A Minibinder for Dihydrofolate Reductase

The target was an alphaproteobacterial dihydrofolate reductase, the enzyme that reduces dihydrofolate to tetrahydrofolate. Its site combined helix and loop surfaces, with nonpolar side chains flanked by lysines and arginines. All structures here were modeled, so every effect on binding is a prediction rather than a measurement.

Target sequence: MADNRVIGANGALPWKIPADLKHFKALTMGKPVVMGRRTFDSIGRPLPGRPNIVVSRNGNALPDGVDSADDIEKAVAIARRRAAECGADEIMVIGGETLYSALMPLADRIYLTEIHEKVAGDTFFPAADAAEWEEVTREDRSDIYRAPVSFVTLERRRNQASRSASPKT

Starting binder, 75 residues: MDFPPYYKNVRVRLNYEPVSDNLIRLTIEVDFVYKGRHVNLIEEFFYNKADPLDEEDLYMLAKFVIREYVDRQNQ

In silico complex, binder last:
């Protein structure tokens, strides 16, 4: 799932950092991407090299080659079929907020980009409960933006939140 | 920069300026028509010159510039 973006406070997608965009491309390339209609319209074209699945109550005005589904469950079913066809090991949910909220219960992994900068406000990704989610990787970058940026991977905990079987990092 | 054919009234100008040994400032200027009015927007982005921007990157950055303006108009 690629629902790891902090959505900007002004309603804009957080694609203002070129290195973050390249990170997103690397994570999603060759994998099905599931998105809401507002997210698709914001991008303005199908993402190349990735099966695009758009959740929309009507499929009108979607380009050829884009899958449409009128509810989230149908969209996930289409995405799983496309993943099998192209050999992808993940289905990437790329927003927006409604899809993140609805699909969080099914998510296995969150790819998160943290921008360590004071802003007037932040658009919030649905809260990831630390009892359910474990940070498994963190890449800190001070060379890609005027403020520090971290690329973080969270995975859903399989068992009780115990560190007795602790993974070594 | 080439936009898909259905964006006939969008014009993009790009300017690249080195700001350090490894950092480039990209200025994107976008001209378009929104609700019958001409709009000119200018935004700056920074990237490492060892990791150049491709067509998809430039397209997405230009779309960000437009989207930010459009979202403010719809508040």
């Amino acid at each position: 799932m690629a629902d790891n973006r902090v959505i900007g406070a002004n309603g804009a997608l957080p694609w203002k950092i070129p290195a973050d965009l390249k990170h997103f491309k690397a994570l999603t390339m060759g994998k099905p991407v599931v998105m809401g209609r507002r997210t698709f319209d914001s991008i303005g074209r199908p993402l190349p090299g990735r099966p695009n699945i758009v959740v929309s109550r009507n499929g009108n005005a979607l380009p050829d080659g884009v899958d449409s589904a009128d509810d989230i469950e149908k969209a996930v079913a289409i995405a799983r079929r496309r993943a099998a066809e192209c050999g992808a090991d993940e289905i990437m949910v790329i927003g927006g907020e409604t899809l993140y909220s609805a699909l969080m219960p099914l998510a296995d992994r969150i790819y998160l980009t943290e921008i360590h900068e004071k802003v007037a406000g932040d658009t919030f990704f649905p809260a990831a409960d630390a009892a359910e989610w474990e940070e498994v990787t963190r890449e800190d970058r001070s060379d890609i933006y005027r403020a520090p940026v971290s690329f973080v991977t969270l995975e859903r905990r399989r068992n009780q939140a115990s560190r007795s079987a602790s993974p070594k990092t | 920069m080439d936009f898909p054919p259905y964006y006939k009234n969008v014009r993009v100008r790009l300017n690249y300026e080195p700001v350090s040994d490894n950092l480039i400032r990209l200025t994107i200027e976008v001209d378009f028509v929104y609700k019958g009015r001409h709009v000119n927007l200018i935004e700056e982005f920074f990237y490492n010159k060892a990791d150049p921007l491709d067509e998809e990157d430039l397209y997405m950055l230009a779309k960000f510039v437009i989207r930010e303006y459009v979202d403010r108009q719809n508040q």

The binder laid its helix, a strand and the loop between them against target W15, P18, L21 and I43, with acidic residues facing target K22, K25, R45 and R50. Each variant was made from the best design so far, called the template, and compared with it.

1. Y7→P altered a binder loop residue with no steady target contact. The variant scored level with the template and was not kept. Proline made no steady contact either, and although new contacts appeared elsewhere, with target K25 and I43, they brought no net gain.

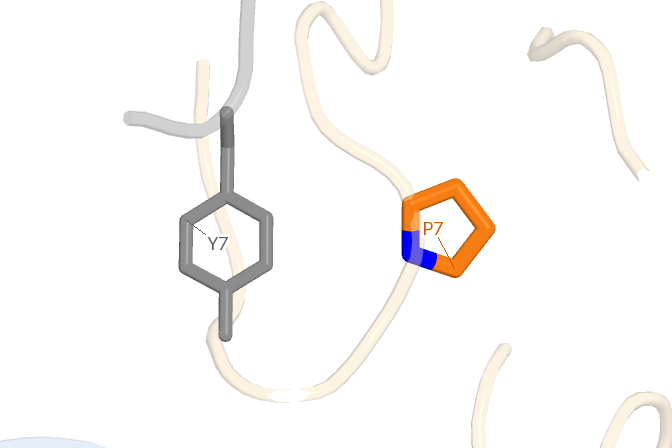
Y7→P, with the old binder overlaid on the new pose and no target residue near enough to draw; close-ups show old side chains in gray, new ones in orange and target residues in blue. The close-ups each come from a single predicted structure, whose polar contacts are dashed; the description keeps to bonds found in a majority of the models.

2. E55→R and D71→T replaced two acids on the binder's helix. E55 had formed a salt bridge with target R45, while D71 only grazed target N10 and A12. The pair scored below the template. Neither new residue held a steady contact. Exchanging a salt bridge for a like charge was the likelier cause, though the substitutions were not tested separately.

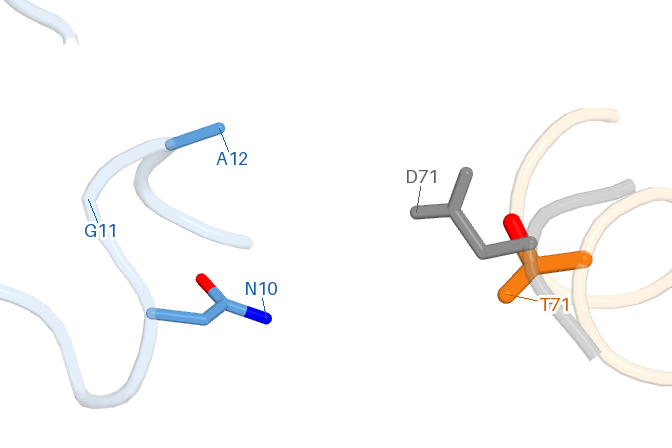
D71→T beside target N10, G11 and A12.

3. Y7→F and E55→F put phenylalanines at the noncontacting loop position and in place of the partner of target R45. This variant also scored below the template, and no reliable pose emerged. Phenylalanine cannot form a salt bridge, which may have mattered, but there were no dependable contacts to confirm it.

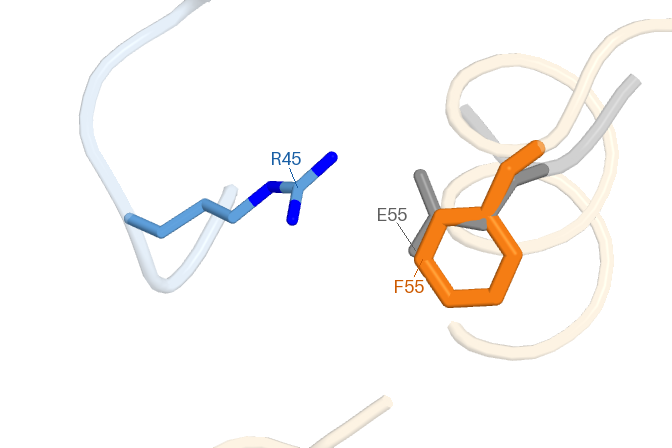
E55→F with target R45.

4. D51→Q and Y59→V changed the binder's loop and helix. D51 had lain against target K22 in a salt bridge; Y59 had hydrogen-bonded to the backbone of target I43 and rested on R45. The variant scored far below the template, and its placement was uncertain. Glutamine lacks the charge, and valine the reach and hydroxyl, that those contacts used, so either loss could have contributed.

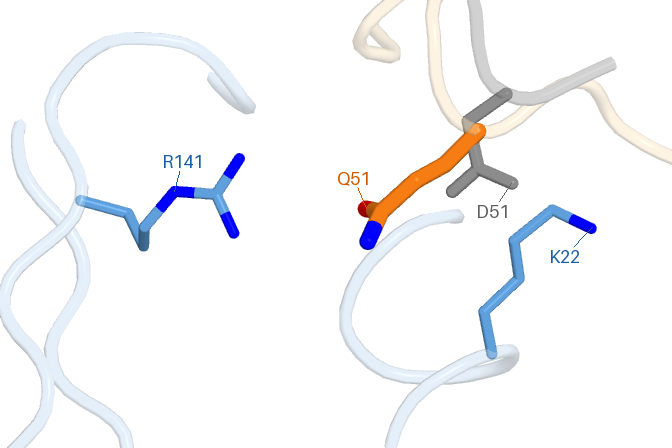
D51→Q with target K22 and R141.

5. D57→E and Y59→R both lay in the binder's helix. D57 had touched target L21 and formed salt bridges with K22 and K25, while Y59 had engaged target I43 and R45. Together they scored below the template. E57 kept only the bridge to K22. R59 lost the backbone hydrogen bond and set a positive charge beside target R45, whose bridge to binder E55 disappeared. Repulsion was a plausible cause, though the longer acid may have shared the blame.

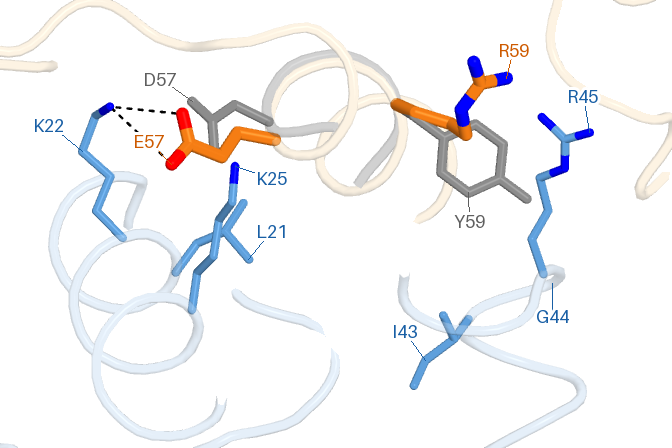
D57→E and Y59→R among target L21, K22, K25, I43, G44 and R45.

6. K63→M replaced a lysine on the binder's helix that only brushed target S42, I43 and G44. The variant scored far above the template and took its place. Methionine touched the same residues just as lightly, so the contacts did not explain the gain. Removing a positive charge from the approach to a basic surface may have helped, as may avoiding the cost of stripping water from lysine.

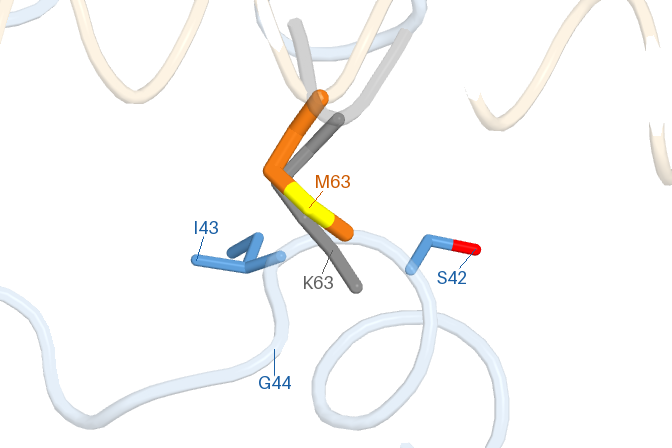
K63→M beside target S42, I43 and G44.

7. E55→D and F64→E were made on the new template. Binder E55 had paired with target R45, and F64 had covered target P14, W15 and K16. The result scored below the template. The shorter D55 made no steady contact, whereas E64 kept the same neighbors and binder E68 gained a salt bridge with target K16. Aspartate probably could not reach R45, although a charge against proline and tryptophan may also have been costly.

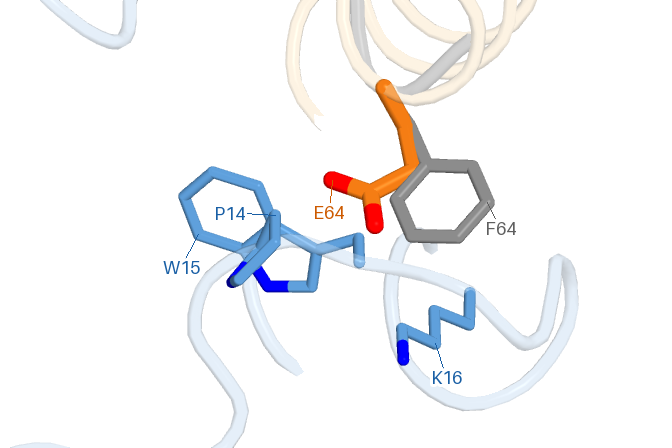
F64→E against target P14, W15 and K16.

8. F45→Q and D57→E changed the binder's strand and helix. F45 had rested on target K16 and P18, and D57 had bridged target K22 and K25. This combination scored below the template. E57 retained both bridges, and Q45 kept its neighbors while adding a hydrogen bond to the K16 backbone, but binder F64 lost touch with target P14. The new bond perhaps failed to repay the loss of an aromatic ring, or the longer acid fitted less well.

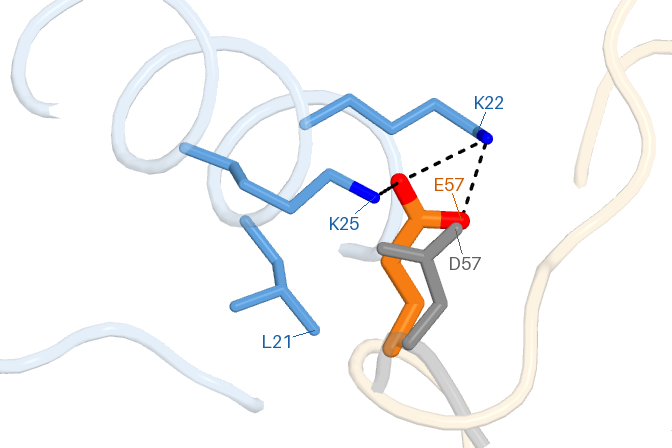
D57→E with target L21, K22 and K25.

9. L53→Q altered a binder loop residue in only glancing contact with target P18 and K22. On its own, it scored below the template. Glutamine made the same faint contacts, leaving the decline unexplained at the interface. Leucine may have helped shape the loop that carried the neighboring acids.

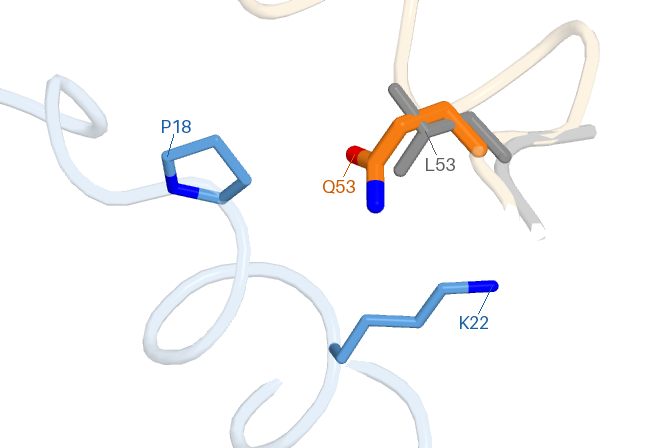
L53→Q near target P18 and K22.

10. M60→L and F64→S lay one turn apart on the binder's helix. M60 had contacted target W15, L21 and I43, and F64 had covered target P14, W15 and K16. The pair scored above the template and was carried forward with M63. L60 stayed on W15 and L21 but left I43. S64 stayed on P14 and W15, left K16, and hydrogen-bonded to the W15 backbone. That bond or leucine's lower flexibility could have helped; neither substitution was tested alone.

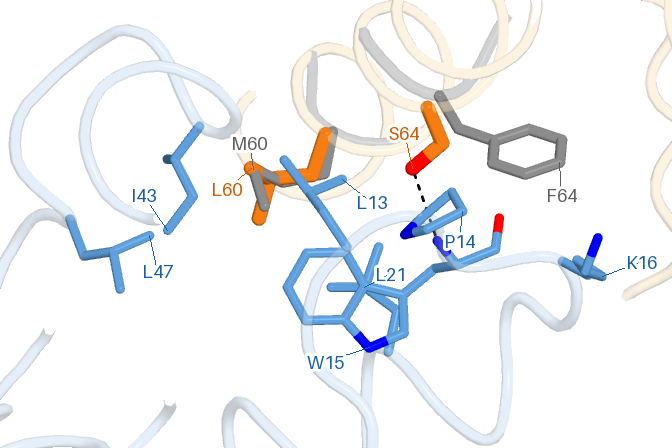
M60→L and F64→S among target L13, P14, W15, K16, L21, I43 and L47.

11. L61→F enlarged a residue of the binder's helix that nestled against target P18 and L21. The variant scored far below the template. Phenylalanine reached further, adding target W15 and I17, while binder D57 lost its packing against target K25. The ring was probably too bulky and disturbed the seating of the helix, despite touching more of the target.

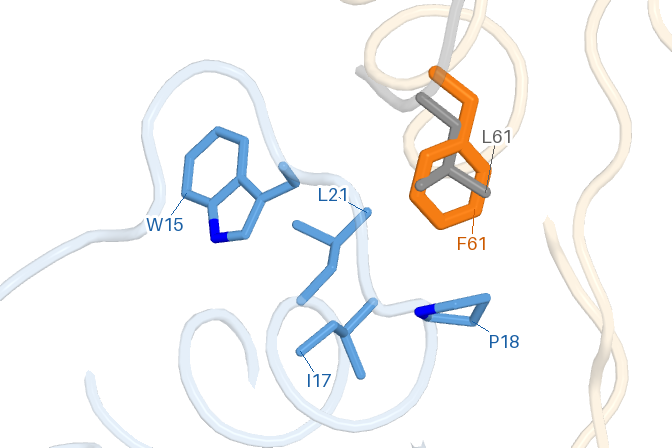
L61→F against target W15, I17, P18 and L21.

12. D51→W and L53→D removed one acid from the binder's loop and introduced another. D51 had paired with target K22, and L53 had grazed target P18 and K22. The variant scored far below the template. W51 settled on target P18 and L21, and D53 took over the K22 bridge. Binder P52 lost its backbone hydrogen bond to K22, and D57 its packing on L21 and K22. These shifts suggested a rearranged interface that the replacement bridge could not compensate for.

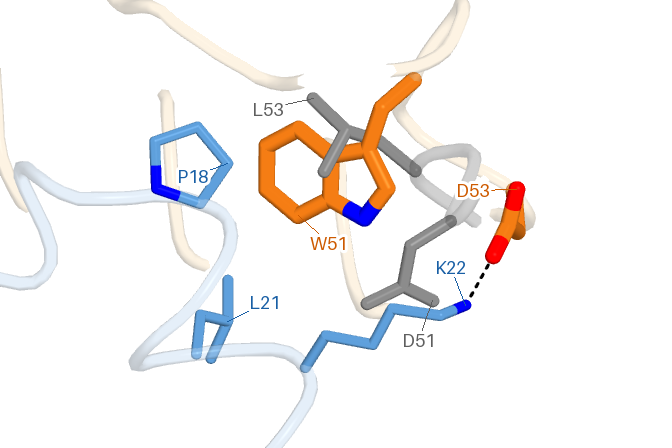
D51→W and L53→D with target P18, L21 and K22, the old binder overlaid on the new pose.

13. F46→E changed a binder strand residue that scarcely touched target P18. The variant scored on a par with the template, which was retained. Glutamate only skimmed target P18 and I144, consistent with a peripheral position where the added charge found no partner.

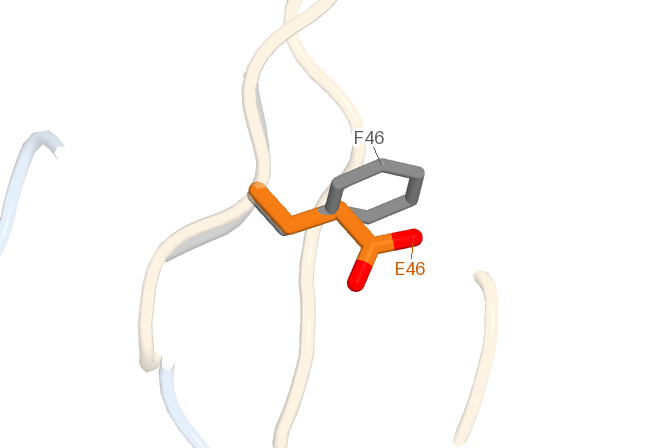
F46→E, with no target residue near enough to draw.

14. A62→T altered a position on the binder's helix without steady target contact. It scored about even with the template and was set aside. Threonine also stayed clear of the target, which probably explained the tolerance.

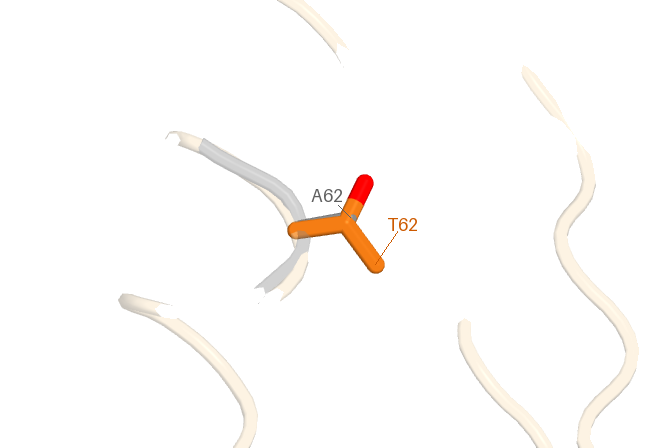
A62→T, with no target residue within drawing range.

15. Y6→K replaced a binder loop tyrosine that hydrogen-bonded to the backbone of target D41. The variant scored much the same as the template and was not adopted. Lysine made no steady contact, suggesting that this outlying bond contributed little.

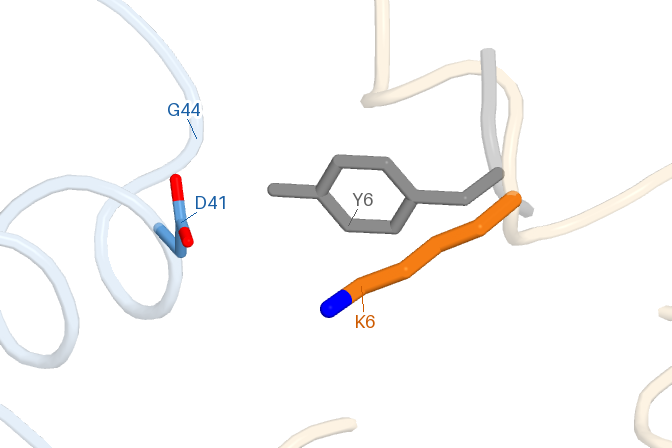
Y6→K near target D41 and G44.

The best design was variant 10, carrying K63→M, M60→L and F64→S. It scored far above the starting binder, and its interface was modeled with confidence.

Final binder: MDFPPYYKNVRVRLNYEPVSDNLIRLTIEVDFVYKGRHVNLIEEFFYNKADPLDEEDLYLLAMSVIREYVDRQNQ

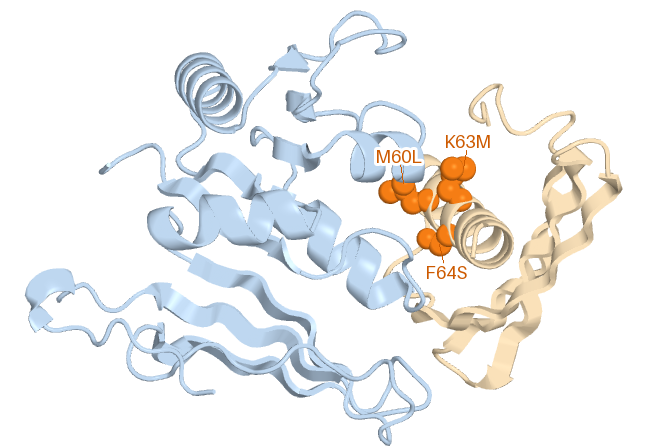
The final complex, with the target in pale blue, the binder in pale orange and side chains that differ from the start as orange spheres.

The predictions favored a snug nonpolar center on this target: binder L60 and L61 against target W15, P18 and L21, with aromatic F45 and Y47 over P18. Uncharged methionine was strongly preferred to lysine at binder position 63, and a small hydrogen-bonding serine at 64 was favored in combination with L60.

Around that center, the predictions favored acids of suitable reach. Binder D51, D54 and D57 met target K22 and K25, E55 met R45, and E56 met R50. Binder Y59 and R67 added hydrogen bonds to target I43 and S42. The support for keeping D51, E55, D57, Y59 and F45 came only from paired substitutions.

The modeled results argued against extra bulk at binder position 61, a polar replacement for L53, and positive charge facing target R45. Binder positions 6, 7, 46 and 62 tolerated the single substitutions tried, without predicted benefit.